The target is a HAD superfamily hydrolase (TIGR01450 family) from Glycomyces.

Target sequence: MTRLKGAPEALASAYDLALLDLDGVVYLLHEPIPEAAATLAALPGLDCDPVFVTNNASRSPETVAESLRGMDIPAEAAQVLTSAQVVASGILDRIGKGGKVLVTGSQALRDAVTGAGLVPVDDPKAAAAVAFGYTPQTSWRSLADTTIAVRGGAFWAVANLDATLPTPDGPLPGMGALVGAVATALGHGPDFTAGKPEQPIYRIAMARKPGGRAIMVGDRPDSDIAGANRAGIDSLLVFTGVASPRLALGLPPQERPTYLGWSLAALTEPHPEPDWNEAVDRIDCGGWTAELDGPDIRFSGQGEELDGWRALCELSWAAADMNGYDPSRPPVPVGPAAEKLLAA

Starting minibinder: SEPPTEEELEEYVEEMQEIIEELQELLERQAENPDKALAEEYKKELEKLEKRFKKIEKKLAGLKNEYGIMFNVAYNIHMIKYLIREIKA

Here is the predicted structure of the unmutated complex.
Amino acid sequence: MTRLKGAPEALASAYDLALLDLDGVVYLLHEPIPEAAATLAALPGLDCDPVFVTNNASRSPETVAESLRGMDIPAEAAQVLTSAQVVASGILDRIGKGGKVLVTGSQALRDAVTGAGLVPVDDPKAAAAVAFGYTPQTSWRSLADTTIAVRGGAFWAVANLDATLPTPDGPLPGMGALVGAVATALGHGPDFTAGKPEQPIYRIAMARKPGGRAIMVGDRPDSDIAGANRAGIDSLLVFTGVASPRLALGLPPQERPTYLGWSLAALTEPHPEPDWNEAVDRIDCGGWTAELDGPDIRFSGQGEELDGWRALCELSWAAADMNGYDPSRPPVPVGPAAEKLLAA
Amino acid sequence: SEPPTEEELEEYVEEMQEIIEELQELLERQAENPDKALAEEYKKELEKLEKRFKKIEKKLAGLKNEYGIMFNVAYNIHMIKYLIREIKA
């Protein structure tokens, strides 16, 4: 059975919701992905609603929507889900409306907390929960107050666990490091983690259209795709950001997508289904054939380049899973035609 | 006849991996010592390994996707056939 699926019509027509990562999917380095505006404009006609999801807790949904509109990408604040909103939602579910929350983070996180009907407090001993997110104003005092509140029984909700914060000065300490400082003092980690790849952000996004089928569109296998797999929803891996077709060949099982696309425009396209032969030693996709040839792969045919990558991924993943997945095993070598394709 | 169980398929995969190792060793010895006087010895060892493989291949004949054929089975069959071909060349 193939890991990659086909779609005989526009992919998005099979889904009620498209969960879209921002960086590497909708825009990159403040520039829109060329197909983003047209793709998003087409989704209503396919009965598929977009939800823009982000691990960034330092910007409000309206600020995110305004930024997208500034790039000619249609977006409303109601279509945005930030990790700050997910933190606030998780706290609300746990302690109820009117609950007292120590906010360690930006104004956007504080606004998400108040917007959920919760009450920010300054005294850690008065807090029933802590909302913990990144801010450049983090201090020893803010970490200490978080620790005091959690030790006193407060529910500890964090926006994400990213180890680093990318900056022009290189990677700096991220939320994971700040959480680690508090966790060291407490002897345990947070009660709730909002952002990808953790479940809450996917569950809350899907609740915007209850009973609907969702697809996650992302560029990061270890975050976007892994989280979707854990949530039991389909995913489209795009090559406009972190991932590349060559990286995709080596993906571990938990990071393998349902579909591949050059960009988010793949939501508006049909997808060929890779097709194994009866002996499970040859796979065909879109005019391409990848087959076992002793210690090697024979790759032949012609067609759309991405269909070749679909066939190669299926064979490479099957080989990697021999006797249980082991990342220390070298991948099965690919032949000259595959190398030529990879060089393009 | 009865299709192999999952446990039996795993045993066949293990046996084929042993055959692959022995074929690789034979190929290496043949390459290091291409002496005509040793050719008959290499042929006898190859025939013994081929016989072991043919027994497994017969038990896998007719197996269909509905019985859960694993890629491991296909890969090992292709490797064995490749190594036999290399030794005979």

Every structure and binding effect described here is computed, and none has been measured.

Should I expect valine in place of the binder's Leu60 to boost binding? Leu60 sits in the second helix and has no lasting contact with the target.

Yes, a boost is predicted. Val60 stays clear of the target too, so the contacts do not explain the gain, though the smaller side chain may alter packing within the binder. This design becomes the baseline, the best so far and the one on which further mutations are made.

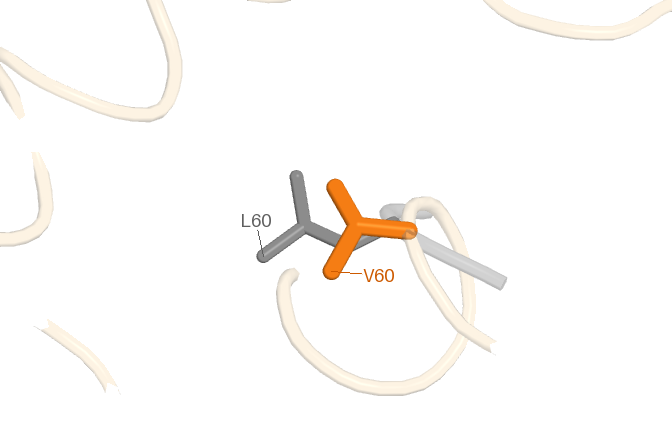
Valine in place of Leu60, with no target residue near enough to draw; close-ups show old side chains in gray, new ones in orange and target residues in blue. Here and below, any dashes link polar atoms that lie close in one sampled model; the text follows the consensus of the predictions, so the two can differ.

Phenylalanine in place of Tyr67 and tryptophan in place of Trp79's predecessor, Met79: keep or toss, binding-wise? Both sites are in the binder's third helix. Tyr67 makes no stable target contact, while Met79 rests on the target's Gly294 and Pro295 loop.

Keep; predicted binding improves, and both mutations enter the baseline. Phe67 lies against the target's Met1, Trp276 and Val280, and Trp79 covers the same loop residues as methionine. The binder's Met70 also reaches Ala279 and Val280, its Arg85 forms a salt bridge with Asp293, and its Asn65 leaves Val280. Shedding the hydroxyl may let ring 67 settle on a greasy patch, and tryptophan offers proline a broad face, but their contributions cannot be separated.

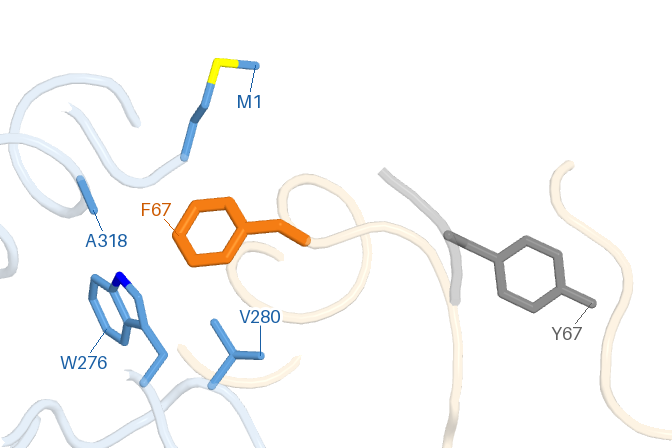
Phenylalanine in place of Tyr67 near target Met1, Trp276, Val280 and Ala318, with the old binder overlaid on the new pose.

What happens to binding when the binder carries leucine in place of His78 and asparagine in place of Tyr82? In the third helix, His78 touches the target's Asp281 and Leu292, hydrogen bonding to the aspartate and to the leucine's backbone. Tyr82 lies on Gly294 and Pro295.

Binding probably deteriorates sharply, and the model finds no reliable placement for the binder. Leucine's side chain cannot form hydrogen bonds, and asparagine has no ring to lay on the loop. Either loss could be responsible, and neither mutation is kept.

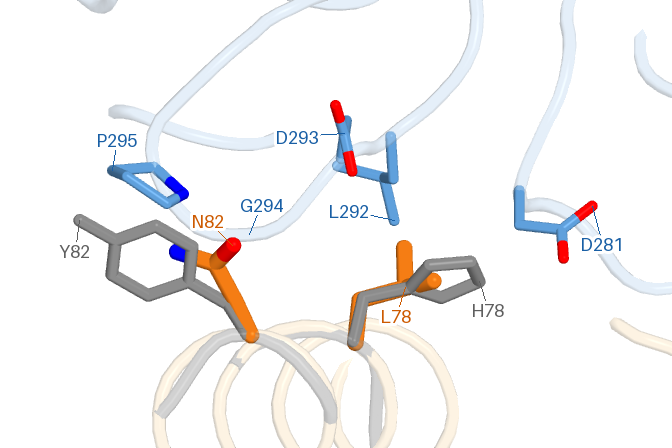
Leucine in place of His78 and asparagine in place of Tyr82, overlaid on the baseline pose near target Asp281 and Leu292 through Pro295.

Should I expect tyrosine in place of Phe67, phenylalanine in place of Tyr82 and leucine in place of Arg85 to boost binding? Phe67 meets the target's Met1, Trp276 and Val280, Tyr82 covers Gly294 and Pro295, and Arg85 pairs with Asp293.

No, expect a steep decline, with no dependable pose. Leucine cannot make the salt bridge, and tyrosine brings a hydroxyl back to a nonpolar patch. Yet the starting design docks with Tyr67 and without that bridge, so the explanation is incomplete, and the hydroxyl lost at 82 may also matter. The baseline stands.

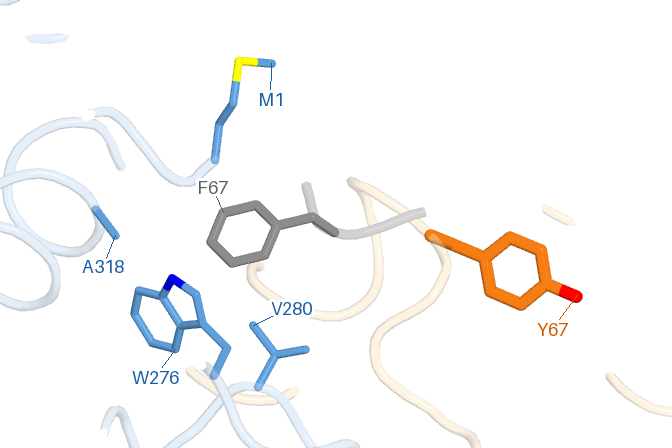
Tyrosine in place of Phe67, overlaid on the baseline pose beside target Met1, Trp276, Val280 and Ala318.

Tyrosine in place of Gln17, methionine in place of Phe71 and proline in place of Asn72: keep or toss? Gln17, in the first helix, only grazes the target's Asn323. In the third helix, Phe71 nestles among Trp276, Val280, Leu292, Leu315, Ala318, Ala319 and Met322, and Asn72 leans on Met322.

Toss; computed binding is far worse, and the binder has no clear docking position. Flexible methionine may fill the hydrophobic pocket less well than a flat ring. Proline, which lacks a backbone amide hydrogen, may also disrupt the helix right beside it.

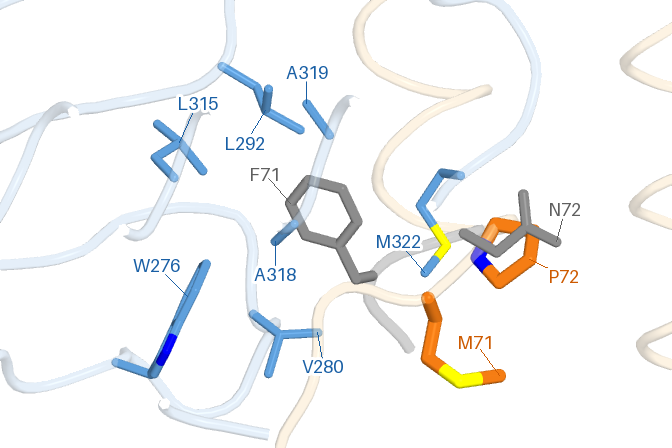
Methionine in place of Phe71 and proline in place of Asn72, with target residues including Trp276, Leu292, Leu315 and Met322.

What happens to binding with glutamate in place of Asn72, proline in place of Ala74 and serine in place of Arg85? Asn72 touches the target's Met322, Ala74 sits against Asp281, and Arg85 bridges to Asp293.

Predicted binding falls a long way, so the mutations are dropped, although the binder still docks. Glu72 keeps Met322 and Pro74 touches Val280 and Asp281, but Ser85 loses hold of the target. The binder's Phe67 and Met70 come away from Val280, and Met70 from Ala279. Meanwhile its Asn65 gains Val280, Tyr75 gains Leu292, and His78 bonds to the Gly294 backbone. This reshuffling suggests a helix distorted by proline, and the missing salt bridge may add to the cost.

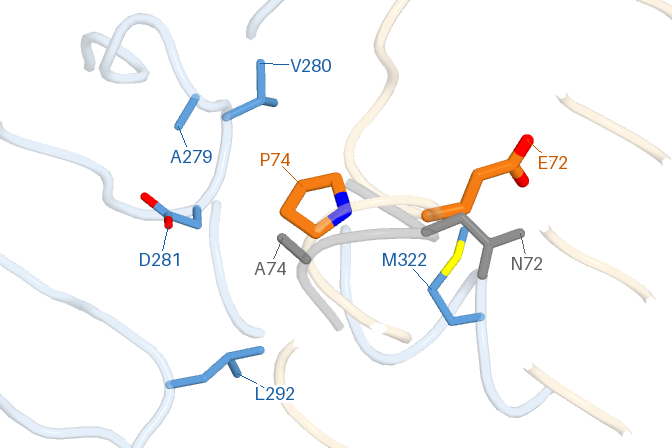
Proline in place of Ala74 and glutamate in place of Asn72, near target Ala279, Val280, Asp281, Leu292 and Met322.

Should I expect methionine in place of Phe71, glutamate in place of Ala74 and tyrosine in place of Trp79 to boost binding? Phe71 fills the target's hydrophobic pocket, Ala74 abuts Asp281, and Trp79 rests on Gly294 and Pro295.

No, a large decline is predicted, and the pose becomes uncertain. The pocket again loses its ring, and glutamate would put a bulkier, negative side chain beside the negative Asp281. Both are plausible causes, while the effect of Tyr79 is unknown. None is carried forward.

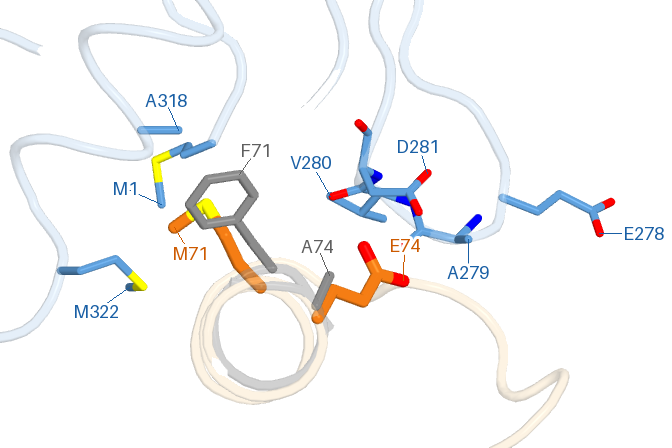
Methionine in place of Phe71 and glutamate in place of Ala74, overlaid on the baseline pose near target Val280, Asp281, Ala318 and Met322.

Isoleucine in place of Phe71: keep or toss? The phenyl ring sits between the target's Trp276, Val280 and Leu292, the helical residues Leu315, Ala318 and Ala319, and Met322.

Toss; modelled binding is much worse, and no trustworthy pose remains. This lone mutation shows that hydrophobicity is not enough at 71. Isoleucine is shorter and branches near the backbone, so it probably cannot fill the space that the ring does.

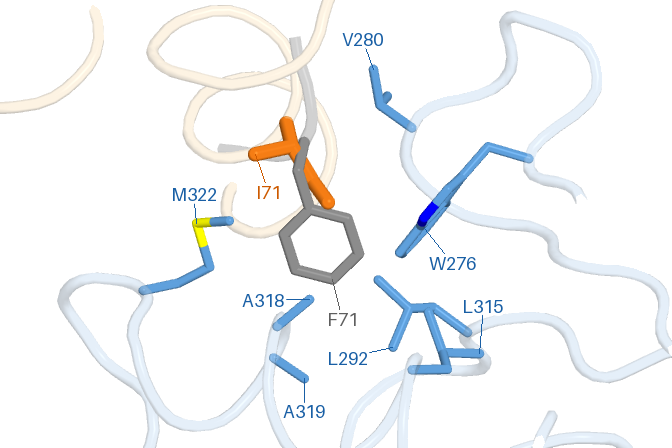
Isoleucine in place of Phe71, among target residues including Trp276, Val280, Leu292, Leu315 and Met322.

What happens to binding with isoleucine in place of Phe67, tyrosine in place of Phe71 and glutamine in place of His78? Phe67 covers the target's Met1, Trp276 and Val280, Phe71 occupies the adjoining pocket, and His78 hydrogen bonds to Asp281 and the Leu292 backbone.

Binding probably deteriorates greatly, as the model cannot settle on a pose. Tyrosine may push a hydroxyl into a nonpolar pocket, and isoleucine offers less surface at 67. Glutamine can still donate hydrogen bonds, but this design cannot reveal its individual effect. The baseline is unchanged.

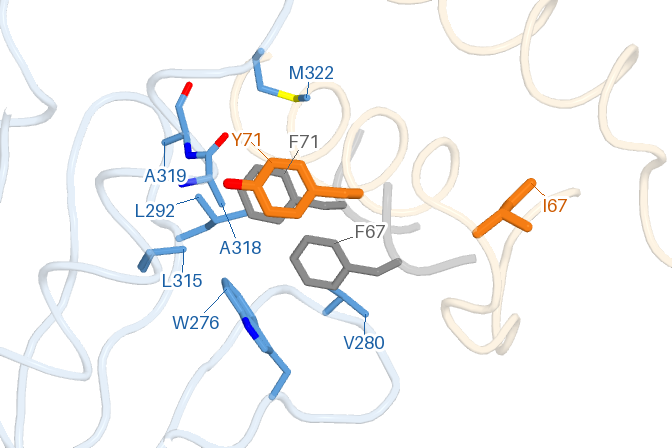
Tyrosine in place of Phe71 and isoleucine in place of Phe67, overlaid on the baseline pose near target Trp276, Val280, Leu292 and Met322.

Should I expect methionine in place of Phe67 to boost binding? Phe67 lies on the target's Met1, Trp276 and Val280.

No, expect a decline, though a milder one. Met67 reaches the same residues, while the binder's Met70 slips off Ala279. A rigid ring probably fits this patch more snugly than a flexible chain, so Phe67 stays.

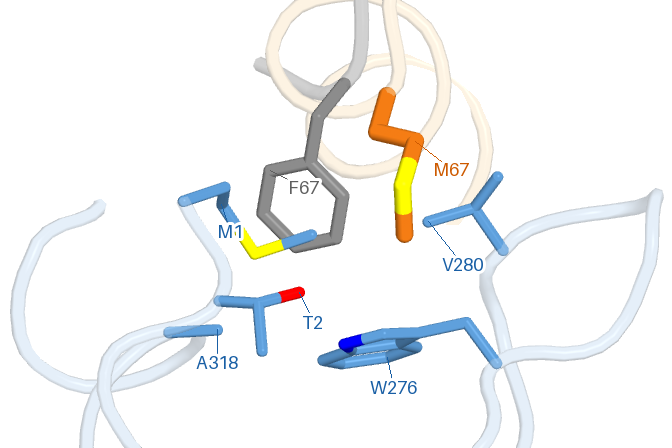
Methionine in place of Phe67, beside target Met1, Thr2, Trp276, Val280 and Ala318.

Glycine in place of Ala74: keep or toss? Alanine's methyl group sits against the target's Asp281.

Toss; the prediction is far worse, with no well-defined complex. Glycine removes that contact surface and tends to loosen helices. Together with the proline and glutamate designs, this suggests that 74 needs a small side chain that supports a helix.

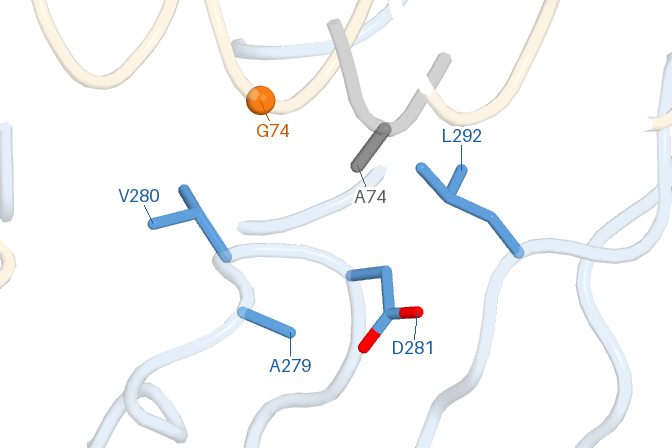
Glycine in place of Ala74, near target Ala279, Val280, Asp281 and Leu292.

What happens to binding with arginine in place of Glu22, lysine in place of Glu40 and glutamine in place of His78? The glutamates, in the first and second helices, have no regular target contact. His78 touches and hydrogen bonds to both Asp281 and Leu292 of the target.

Binding probably improves, and all three mutations join the baseline. Gln78 keeps the bond to Asp281 and the packing on Leu292, but not the backbone bond. The binder's Trp79 gains a hydrogen bond to the Gly294 backbone, and its Met70 leaves Ala279. Arg22 and Lys40 stay off the target, though a less negative binder may suit this acidic site. No single mutation can be credited, but glutamine is evidently tolerated, which points to Ile67 or Tyr71 as the trouble in the earlier Gln78 design.

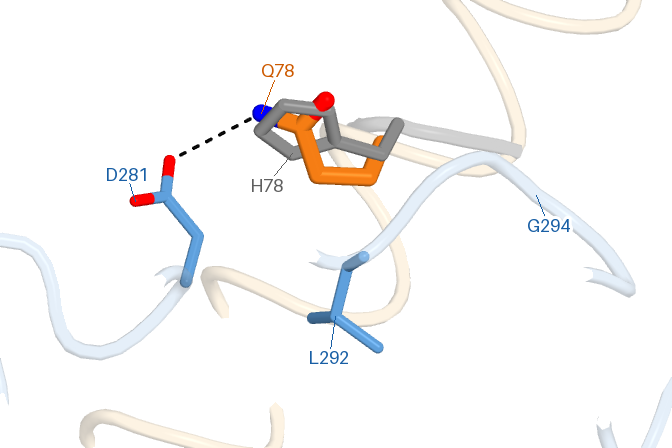
Glutamine in place of His78, with target Asp281, Leu292 and Gly294.

Should I expect serine in place of Ile20, tryptophan in place of Tyr82 and phenylalanine in place of Leu83 to boost binding? Ile20, in the first helix, touches the target's Tyr325. In the third, Tyr82 rests on Gly294 and Pro295, and Leu83 has no persistent target contact.

No, expect about the same binding. Trp82 extends its reach to Asp293, Ser20 loses Tyr325, and Phe83 stays off the target. A gain at 82 may be offset by a loss at 20. The baseline does not change.

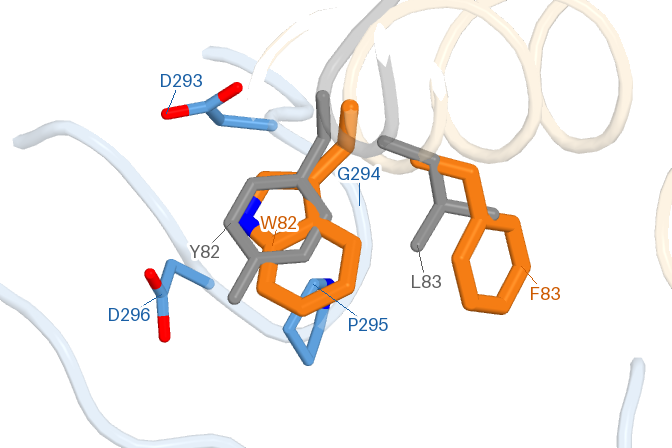
Tryptophan in place of Tyr82 and phenylalanine in place of Leu83, near target Asp293, Gly294, Pro295 and Asp296.

Serine in place of Asn65, tryptophan in place of Tyr82 and phenylalanine in place of Leu83: keep or toss? Asn65, in the loop before the third helix, and Leu83 make no steady contact with the target. Tyr82 covers its Gly294 and Pro295.

Keep; predicted binding improves, and this becomes the baseline. Trp82 again spans Asp293 through Pro295, the binder's Ala74 now also touches Val280, and Ser65 and Phe83 remain clear of the target. The larger ring plausibly helps. However, this design differs from the previous one both in keeping Ile20 and in adding Ser65, so either could account for its advantage.

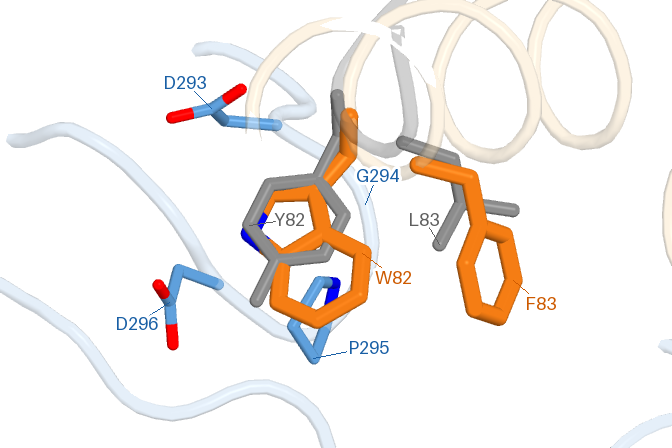
Tryptophan in place of Tyr82 and phenylalanine in place of Leu83 in the Ser65 design, beside target Asp293 through Asp296.

That design is the best overall, with a confidently modelled interface and far better predicted binding than the start. It carries Arg22, Lys40, Val60, Ser65, Phe67, Gln78, Trp79, Trp82 and Phe83.

Final sequence: SEPPTEEELEEYVEEMQEIIERLQELLERQAENPDKALAKEYKKELEKLEKRFKKIEKKVAGLKSEFGIMFNVAYNIQWIKWFIREIKA

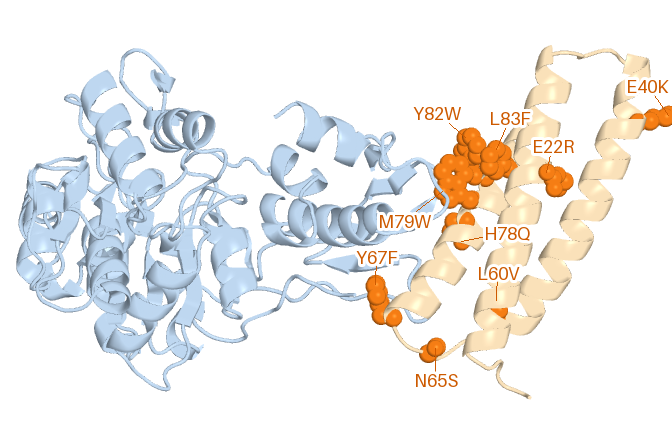
The final complex, with the target pale blue, the binder pale orange and side chains that differ from the start as orange spheres.

The predictions favor a binder whose third helix carries the interface. The clearest preferences, each tested by a lone mutation, are phenylalanine at 71 in the hydrophobic pocket, phenylalanine at 67 on the target's Met1 and Trp276 patch, and alanine at 74 against Val280 and Asp281. The binder's Met70, Asn72 and Tyr75 add packing around them.

With less certainty, since these positions change only in combination, the predictions favor a hydrogen bond donor such as glutamine or histidine at 78 for the target's Asp281, and tryptophans at 79 and 82 over its Gly294 and Pro295 loop. Arginine at 85 pairs with Asp293, although the target's like-charged Arg298 is close by. Keeping the binder's Ile20 may also help.

They weigh against isoleucine at 71, methionine at 67 and glycine at 74. Designs with any other tested replacement for Phe71, proline within the third helix, glutamate facing Asp281, or an uncharged substitute for Arg85 are also predicted to bind much worse, though those mutations share the blame with their companions.